# Shaping a helical minibinder against YbeY

YbeY is a bacterial endoribonuclease involved in ribosomal RNA maturation. The target here came from Bacillota, and its sequence may represent a single domain.

Target sequence: MNDVKIYFENETDTTIDAAILDNMKRVIEKTVAEEYDGRSFEVSVTIVTNDKIRALNAEYRGKDAPTDVLSFPMDEFDDTSHVEPLGDVVISIERAKKQAEEYGHSLMRELCFLTAHSTLHLLGYDHENGDEERLIMEQKQEDILKSLNITRDI

The site spanned target strands carrying Y7, F72 and the acidic E9, E42 and D88, a helical stretch from K52 to Y60, and a loop from M74 to L86. The binder had 65 residues and faced the site with its first and third helices.

Starting binder: MTKLDIILRIRQVLRKKREDDDDDDEEIEEEFFRLLRLLAEAANGDPSVERRIRSFYEEFMRLVQ

Co-folded model of the target and the binder:
Amino acid sequence: MNDVKIYFENETDTTIDAAILDNMKRVIEKTVAEEYDGRSFEVSVTIVTNDKIRALNAEYRGKDAPTDVLSFPMDEFDDTSHVEPLGDVVISIERAKKQAEEYGHSLMRELCFLTAHSTLHLLGYDHENGDEERLIMEQKQEDILKSLNITRDI
Amino acid sequence: MTKLDIILRIRQVLRKKREDDDDDDEEIEEEFFRLLRLLAEAANGDPSVERRIRSFYEEFMRLVQ
Repeated sequence: MNDVKIYFENETDTTIDAAILDNMKRVIEKTVAEEYDGRSFEVSVTIVTNDKIRALNAEYRGKDAPTDVLSFPMDEFDDTSHVEPLGDVVISIERAKKQAEEYGHSLMRELCFLTAHSTLHLLGYDHENGDEERLIMEQKQEDILKSLNITRDI
Repeated sequence: MTKLDIILRIRQVLRKKREDDDDDDEEIEEEFFRLLRLLAEAANGDPSVERRIRSFYEEFMRLVQ
């Protein structure tokens, strides 16, 4: 059984309901459980503005543009017995809200989707390595959300 | 600098050390410990941040052995 500790930080003035944070935790736990058994991890999730994530995207990815999420996986897995950081996730609340409106679903659904996506990246999935891996990621994201009853229904 | 900013810069320093492009890394080591001190100050006793500090230190020590 995995013990995943999640560190949430909100750098914005937007309040995020506790129910949303609870579901994001469930998504991370489910995603990790599919891939790793018997390990304890820590994941950091920071909610930021478009201006902040644009600055990070420019600095760490060389792209001066907003994005919805940035993922920073650990480069090397530490196999000690204590809780280890799996990586860091940064989500733009403004992009998440806009995307929820555009896709016609709740902010809860959108934040959970971005969380599943970013957690798979932390675990080493990369949708840029070809259609096969992209399709695998997409299917895993949908299966995780479905298993937790976090659906596209409003 | 926020805690997030400090954490991401530490990760960048660790990546540079891992790439090991010249091995005489006094500047990299000085920057790493400077950033760890900044993170410890920003932690203000938060146990989750202190766990991150310990993990970063352990990773760095593995890279320099």

All structures and binding effects described here were computed, and none was measured. Each mutant was made from, and compared with, the best design so far, called the parent.

## Helix 1 and the surface around F72

The first mutant, D5Y/R11S/S48M, was predicted to bind far worse. In the parent, binder D5 formed a salt bridge with target K52, while binder R11 paired with target D88 and hydrogen bonded to the backbone of F72 and P73. Losing both charge pairs may explain why the mutant could not be placed reliably.

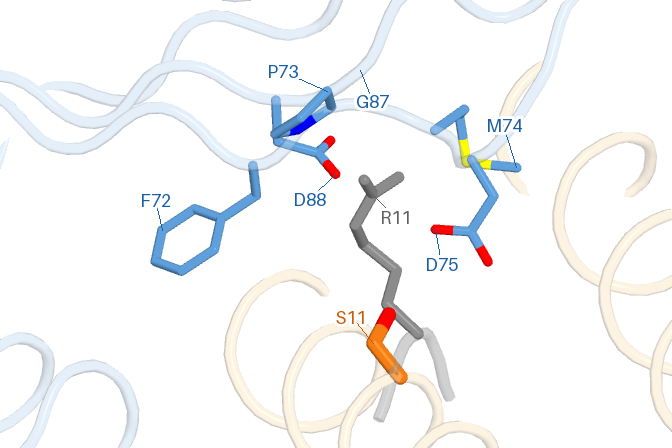
R11S is shown with the old side chain in gray, the new one in orange, and target residues including F72, P73 and D88 in blue. These views use one predicted model apiece and draw its polar contacts as dashes; only those that persist from model to model count as bonds in the text.

K16Q/E29N/A43G left predicted affinity about the same. These binder positions, one in helix 1 and two in helix 2, made no lasting target contact before or after, and the parent stayed.

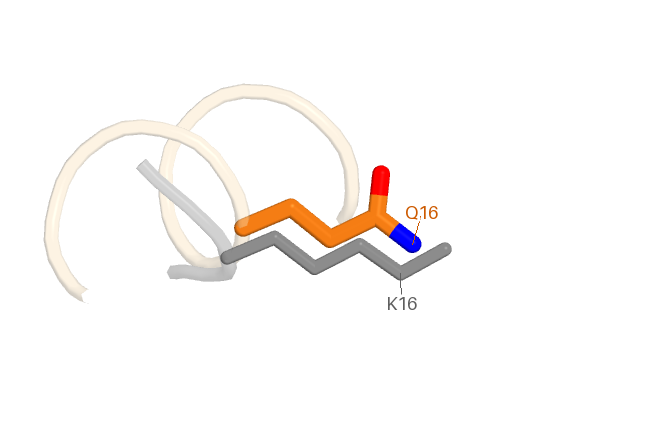
K16Q is shown with no target residue near enough to draw.

I7R/L8I/N44E was predicted to bind better and became the parent. Binder I7 had only grazed target D88, whereas arginine formed salt bridges with both E9 and D88, a natural match for these acidic strands. Binder I8 rested against target L56, Y60 and F72 as leucine had, and loop position 44 stayed out of contact.

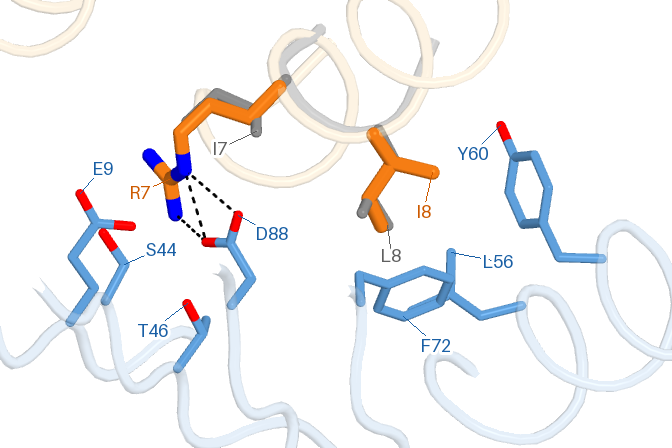
L8I and I7R appear with target E9, L56, Y60, F72 and D88.

Predicted affinity hardly changed with I8L/E29N, which was not kept. Leucine covered the same three hydrophobic target residues as isoleucine. This suggested that the previous gain owed more to binder R7 than to I8, although N44E was never separated from it.

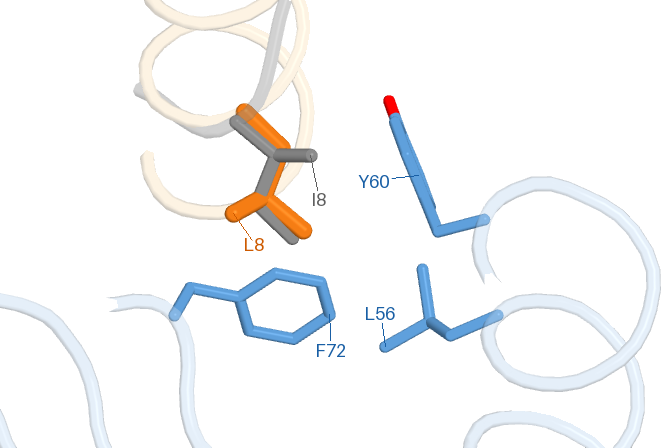
I8L sits beside target L56, Y60 and F72.

## Along the M74 loop

L14Y/E29N/F33R was predicted to boost binding, and all three replacements were carried forward. Binder L14 had no steady partner, but the larger tyrosine reached from helix 1 to lie against target M74 and D75. The two helix 2 positions remained out of contact, making tyrosine the likeliest contributor, though it was not tested alone.

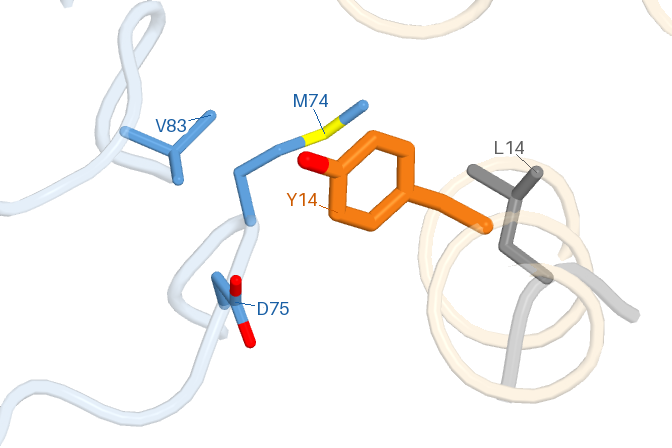
L14Y is drawn with target M74, D75 and V83.

With I8Y/R11W/S48M, predicted affinity decreased sharply, and no dependable binding arrangement emerged. Tryptophan could not reproduce binder R11's salt bridge to target D88. The larger side chains at binder positions 8 and 48 may also have crowded the target around F72 and Y7, respectively.

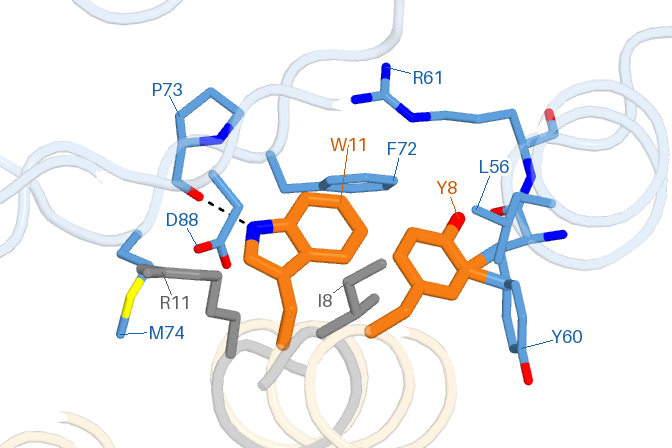
R11W and I8Y appear among target L56, Y60, F72, M74 and D88.

Predicted affinity increased with R15K/A43G, the next parent. Binder R15 had hydrogen bonded to the backbone of target P73, while lysine instead formed a salt bridge with target E76. That pairing may have suited the acidic loop better, since A43G made no contact and had already appeared in a neutral mutant.

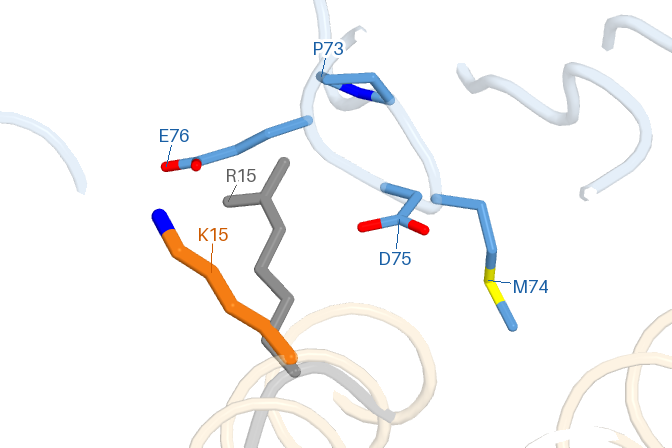
R15K lies alongside target P73, M74, D75 and E76.

## Helix 3 and its neighbors in helix 1

I8M/R52Y was predicted to bind much worse. In helix 3, binder R52 had leaned on target Y7, paired with E9 and hydrogen bonded to S44, but tyrosine only brushed the surface. Binder M8 lacked isoleucine's contact with target L56, and the binder shifted. Either replacement could have been responsible.

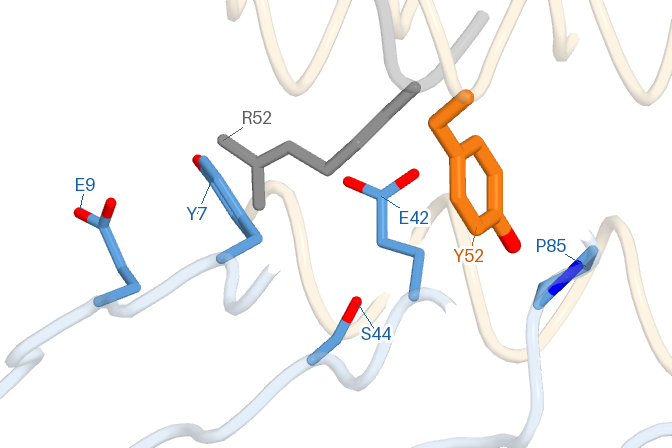
R52Y is shown with target Y7, E9, E42, S44 and P85.

I8L/R18K/S55R was predicted to diminish binding greatly. Binder R18's salt bridge with target D75 gave way to a lysine hydrogen bond to the backbone of target E76. Binder position 55 traded its hydrogen bond to target E42 for packing against F77 and P85, and the binder moved. Because I8L had been tolerated earlier, the other two replacements were the stronger suspects.

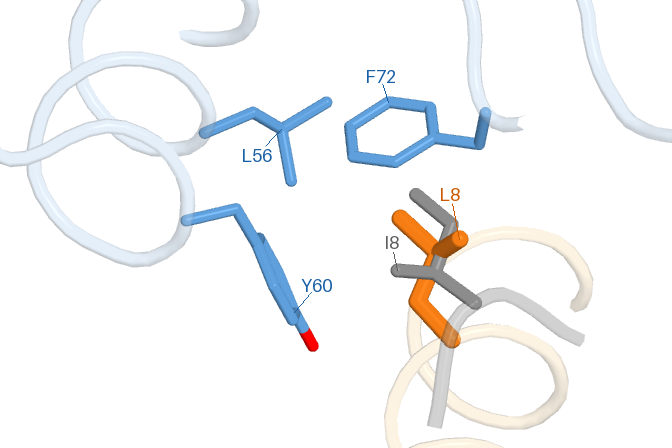
I8L is drawn against target L56, Y60 and F72.

For D5K/R18F/R52E, predicted affinity decreased steeply, and the modelled complex was too uncertain to interpret. The parent's three residues had formed salt bridges with target K52, D75 and E9, respectively. Phenylalanine removed one charge, and the two reversals probably turned attraction into repulsion.

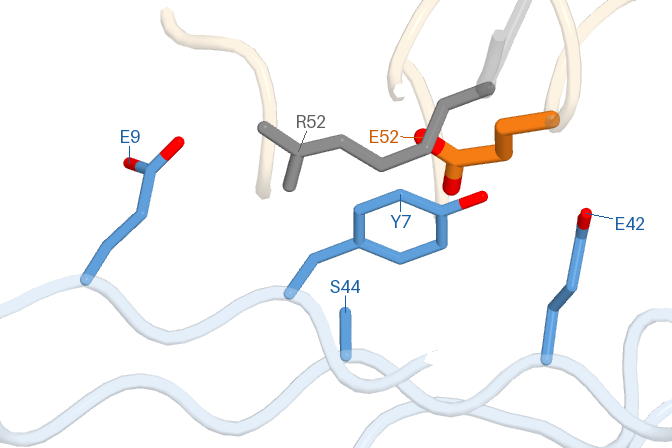
R52E appears with target Y7, E9, E42 and S44.

The mutant D5Y/R18V/E59F was predicted to bind far worse. In a shifted complex, binder Y5 lay against target K52 and L56, and binder F59 against target M74 and P85. The salt bridges to target K52 and D75 were gone, however, and the new aromatic packing apparently did not compensate.

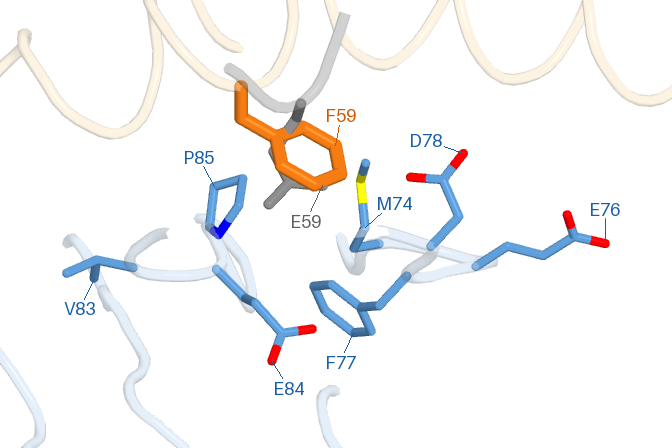
Binder E59F is shown by the target loop, including M74, E84 and P85.

R9P/R11K/F56N brought a large decrease in predicted affinity, with no trustworthy placement of the binder. Proline removed a salt bridge to target E59 and may have distorted helix 1. Lysine kept binder R11's charge but lacked the branched head that had hydrogen bonded to the target backbone at F72, L86 and G87. Asparagine, meanwhile, replaced a ring that had rested on target M74.

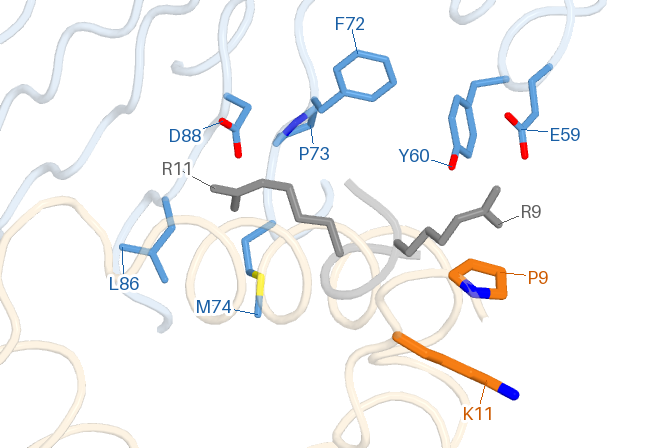
R11K and R9P are overlaid on the parent's pose, with target residues including E59, F72, L86 and D88.

## The strand face and its borders

K3H/R52Q was predicted to bind better and took over as parent. Binder H3 packed against target E9 and hydrogen bonded to it, while binder Q52 kept arginine's contacts with target Y7 and S44. Both replacements gave up salt bridges to target E9. With binder R7 already serving that acid, neutral polar neighbors may have fitted better than further positive charges, though neither replacement was tested alone.

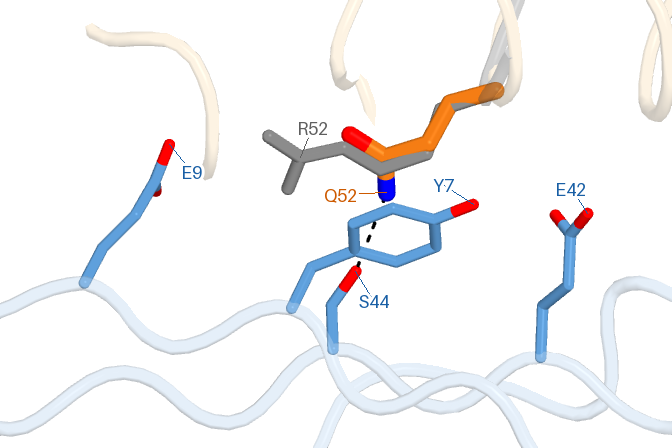
R52Q is drawn beside target Y7, E9, E42 and S44.

L4R/Y14W/Q52V was predicted to diminish binding severely, and no reliable complex was found. Binder L4 had nestled against target T46, D88 and V90, a partly nonpolar spot that arginine may have fitted poorly. Valine could not retain glutamine's hydrogen bond to target S44, and tryptophan added bulk beside target M74.

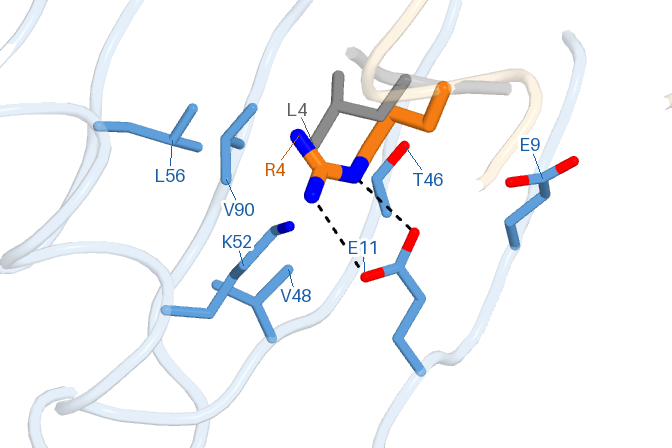
L4R appears among target residues including T46, V48 and V90.

Predicted affinity decreased greatly with E41L/F56K. Binder F56 had packed against target M74 and P85, whereas lysine found no steady partner and the binder settled differently. Position 41 was out of contact in both designs, so the lost hydrophobic packing was the likelier cause.

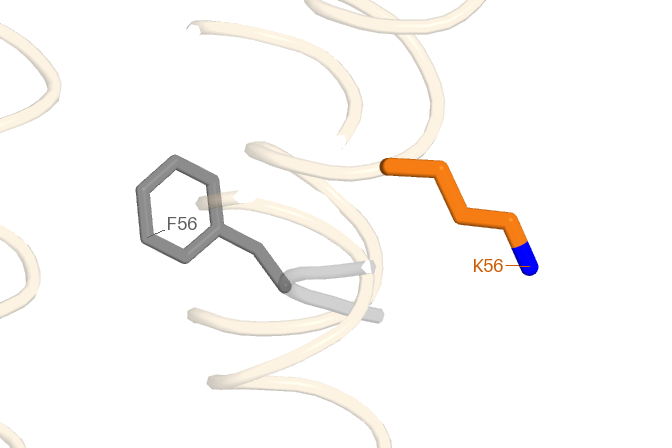
F56K is shown with the parent laid onto the mutant's pose and no target residue close enough to draw.

T2V/R7L/S55L was predicted to bind much worse, leaving the binder's position unresolved. In the parent, T2 hydrogen bonded to target E11, R7 bridged target E9 and D88, and S55 hydrogen bonded to target E42. Three nonpolar side chains presumably left these acids short of partners.

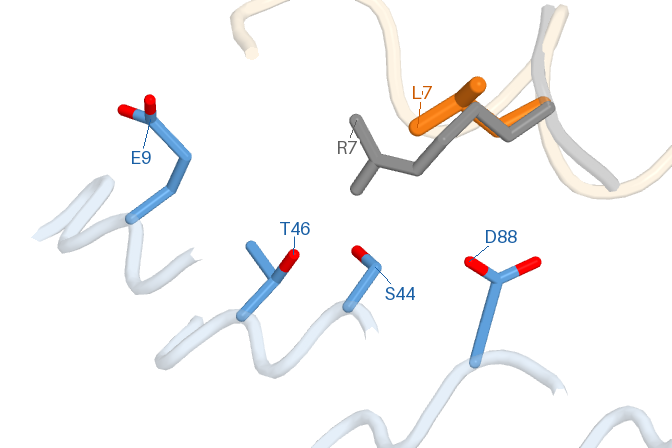
R7L is shown with target E9, S44, T46 and D88.

## The interface as a whole

The best design was the K3H/R52Q mutant, predicted to bind far better than the start and with a confidently modelled interface. In all, it carried K3H/I7R/L8I/L14Y/R15K/E29N/F33R/A43G/N44E/R52Q.

Final binder: MTHLDIRIRIRQVYKKKREDDDDDDEEINEEFRRLLRLLAEAGEGDPSVERQIRSFYEEFMRLVQ

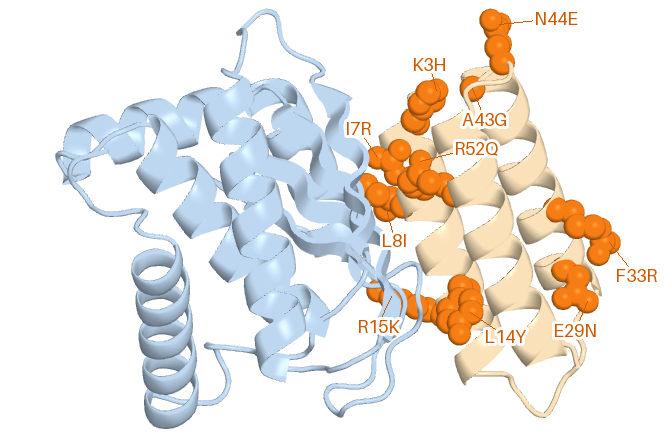
The final complex shows the target in pale blue, the binder in pale orange, and side chains that differ from the start as orange spheres.

Because replacements came in groups, preferences at single positions remain inferences. In helix 1, the predictions favored arginine at binder position 7 for target E9 and D88, and at 11 for D88 and the nearby backbone. Flanking charge pairs linked binder D5, R9 and R18 to target K52, E59 and D75. Packing came from leucine at 4, isoleucine or leucine at 8, and tyrosine at 14, with lysine at 15 also ending up against target M74.

Across the target's strands, the predictions favored neutral hydrogen bonders: binder T2, H3, Q52 and S55. Against target M74 and P85, they favored phenylalanine at 56. They disfavored combinations that replaced binder R11, broke the flanking salt bridges, put charge at 4 or 56, introduced proline into helix 1, or swapped the polar partners of the target's acids for hydrophobic side chains.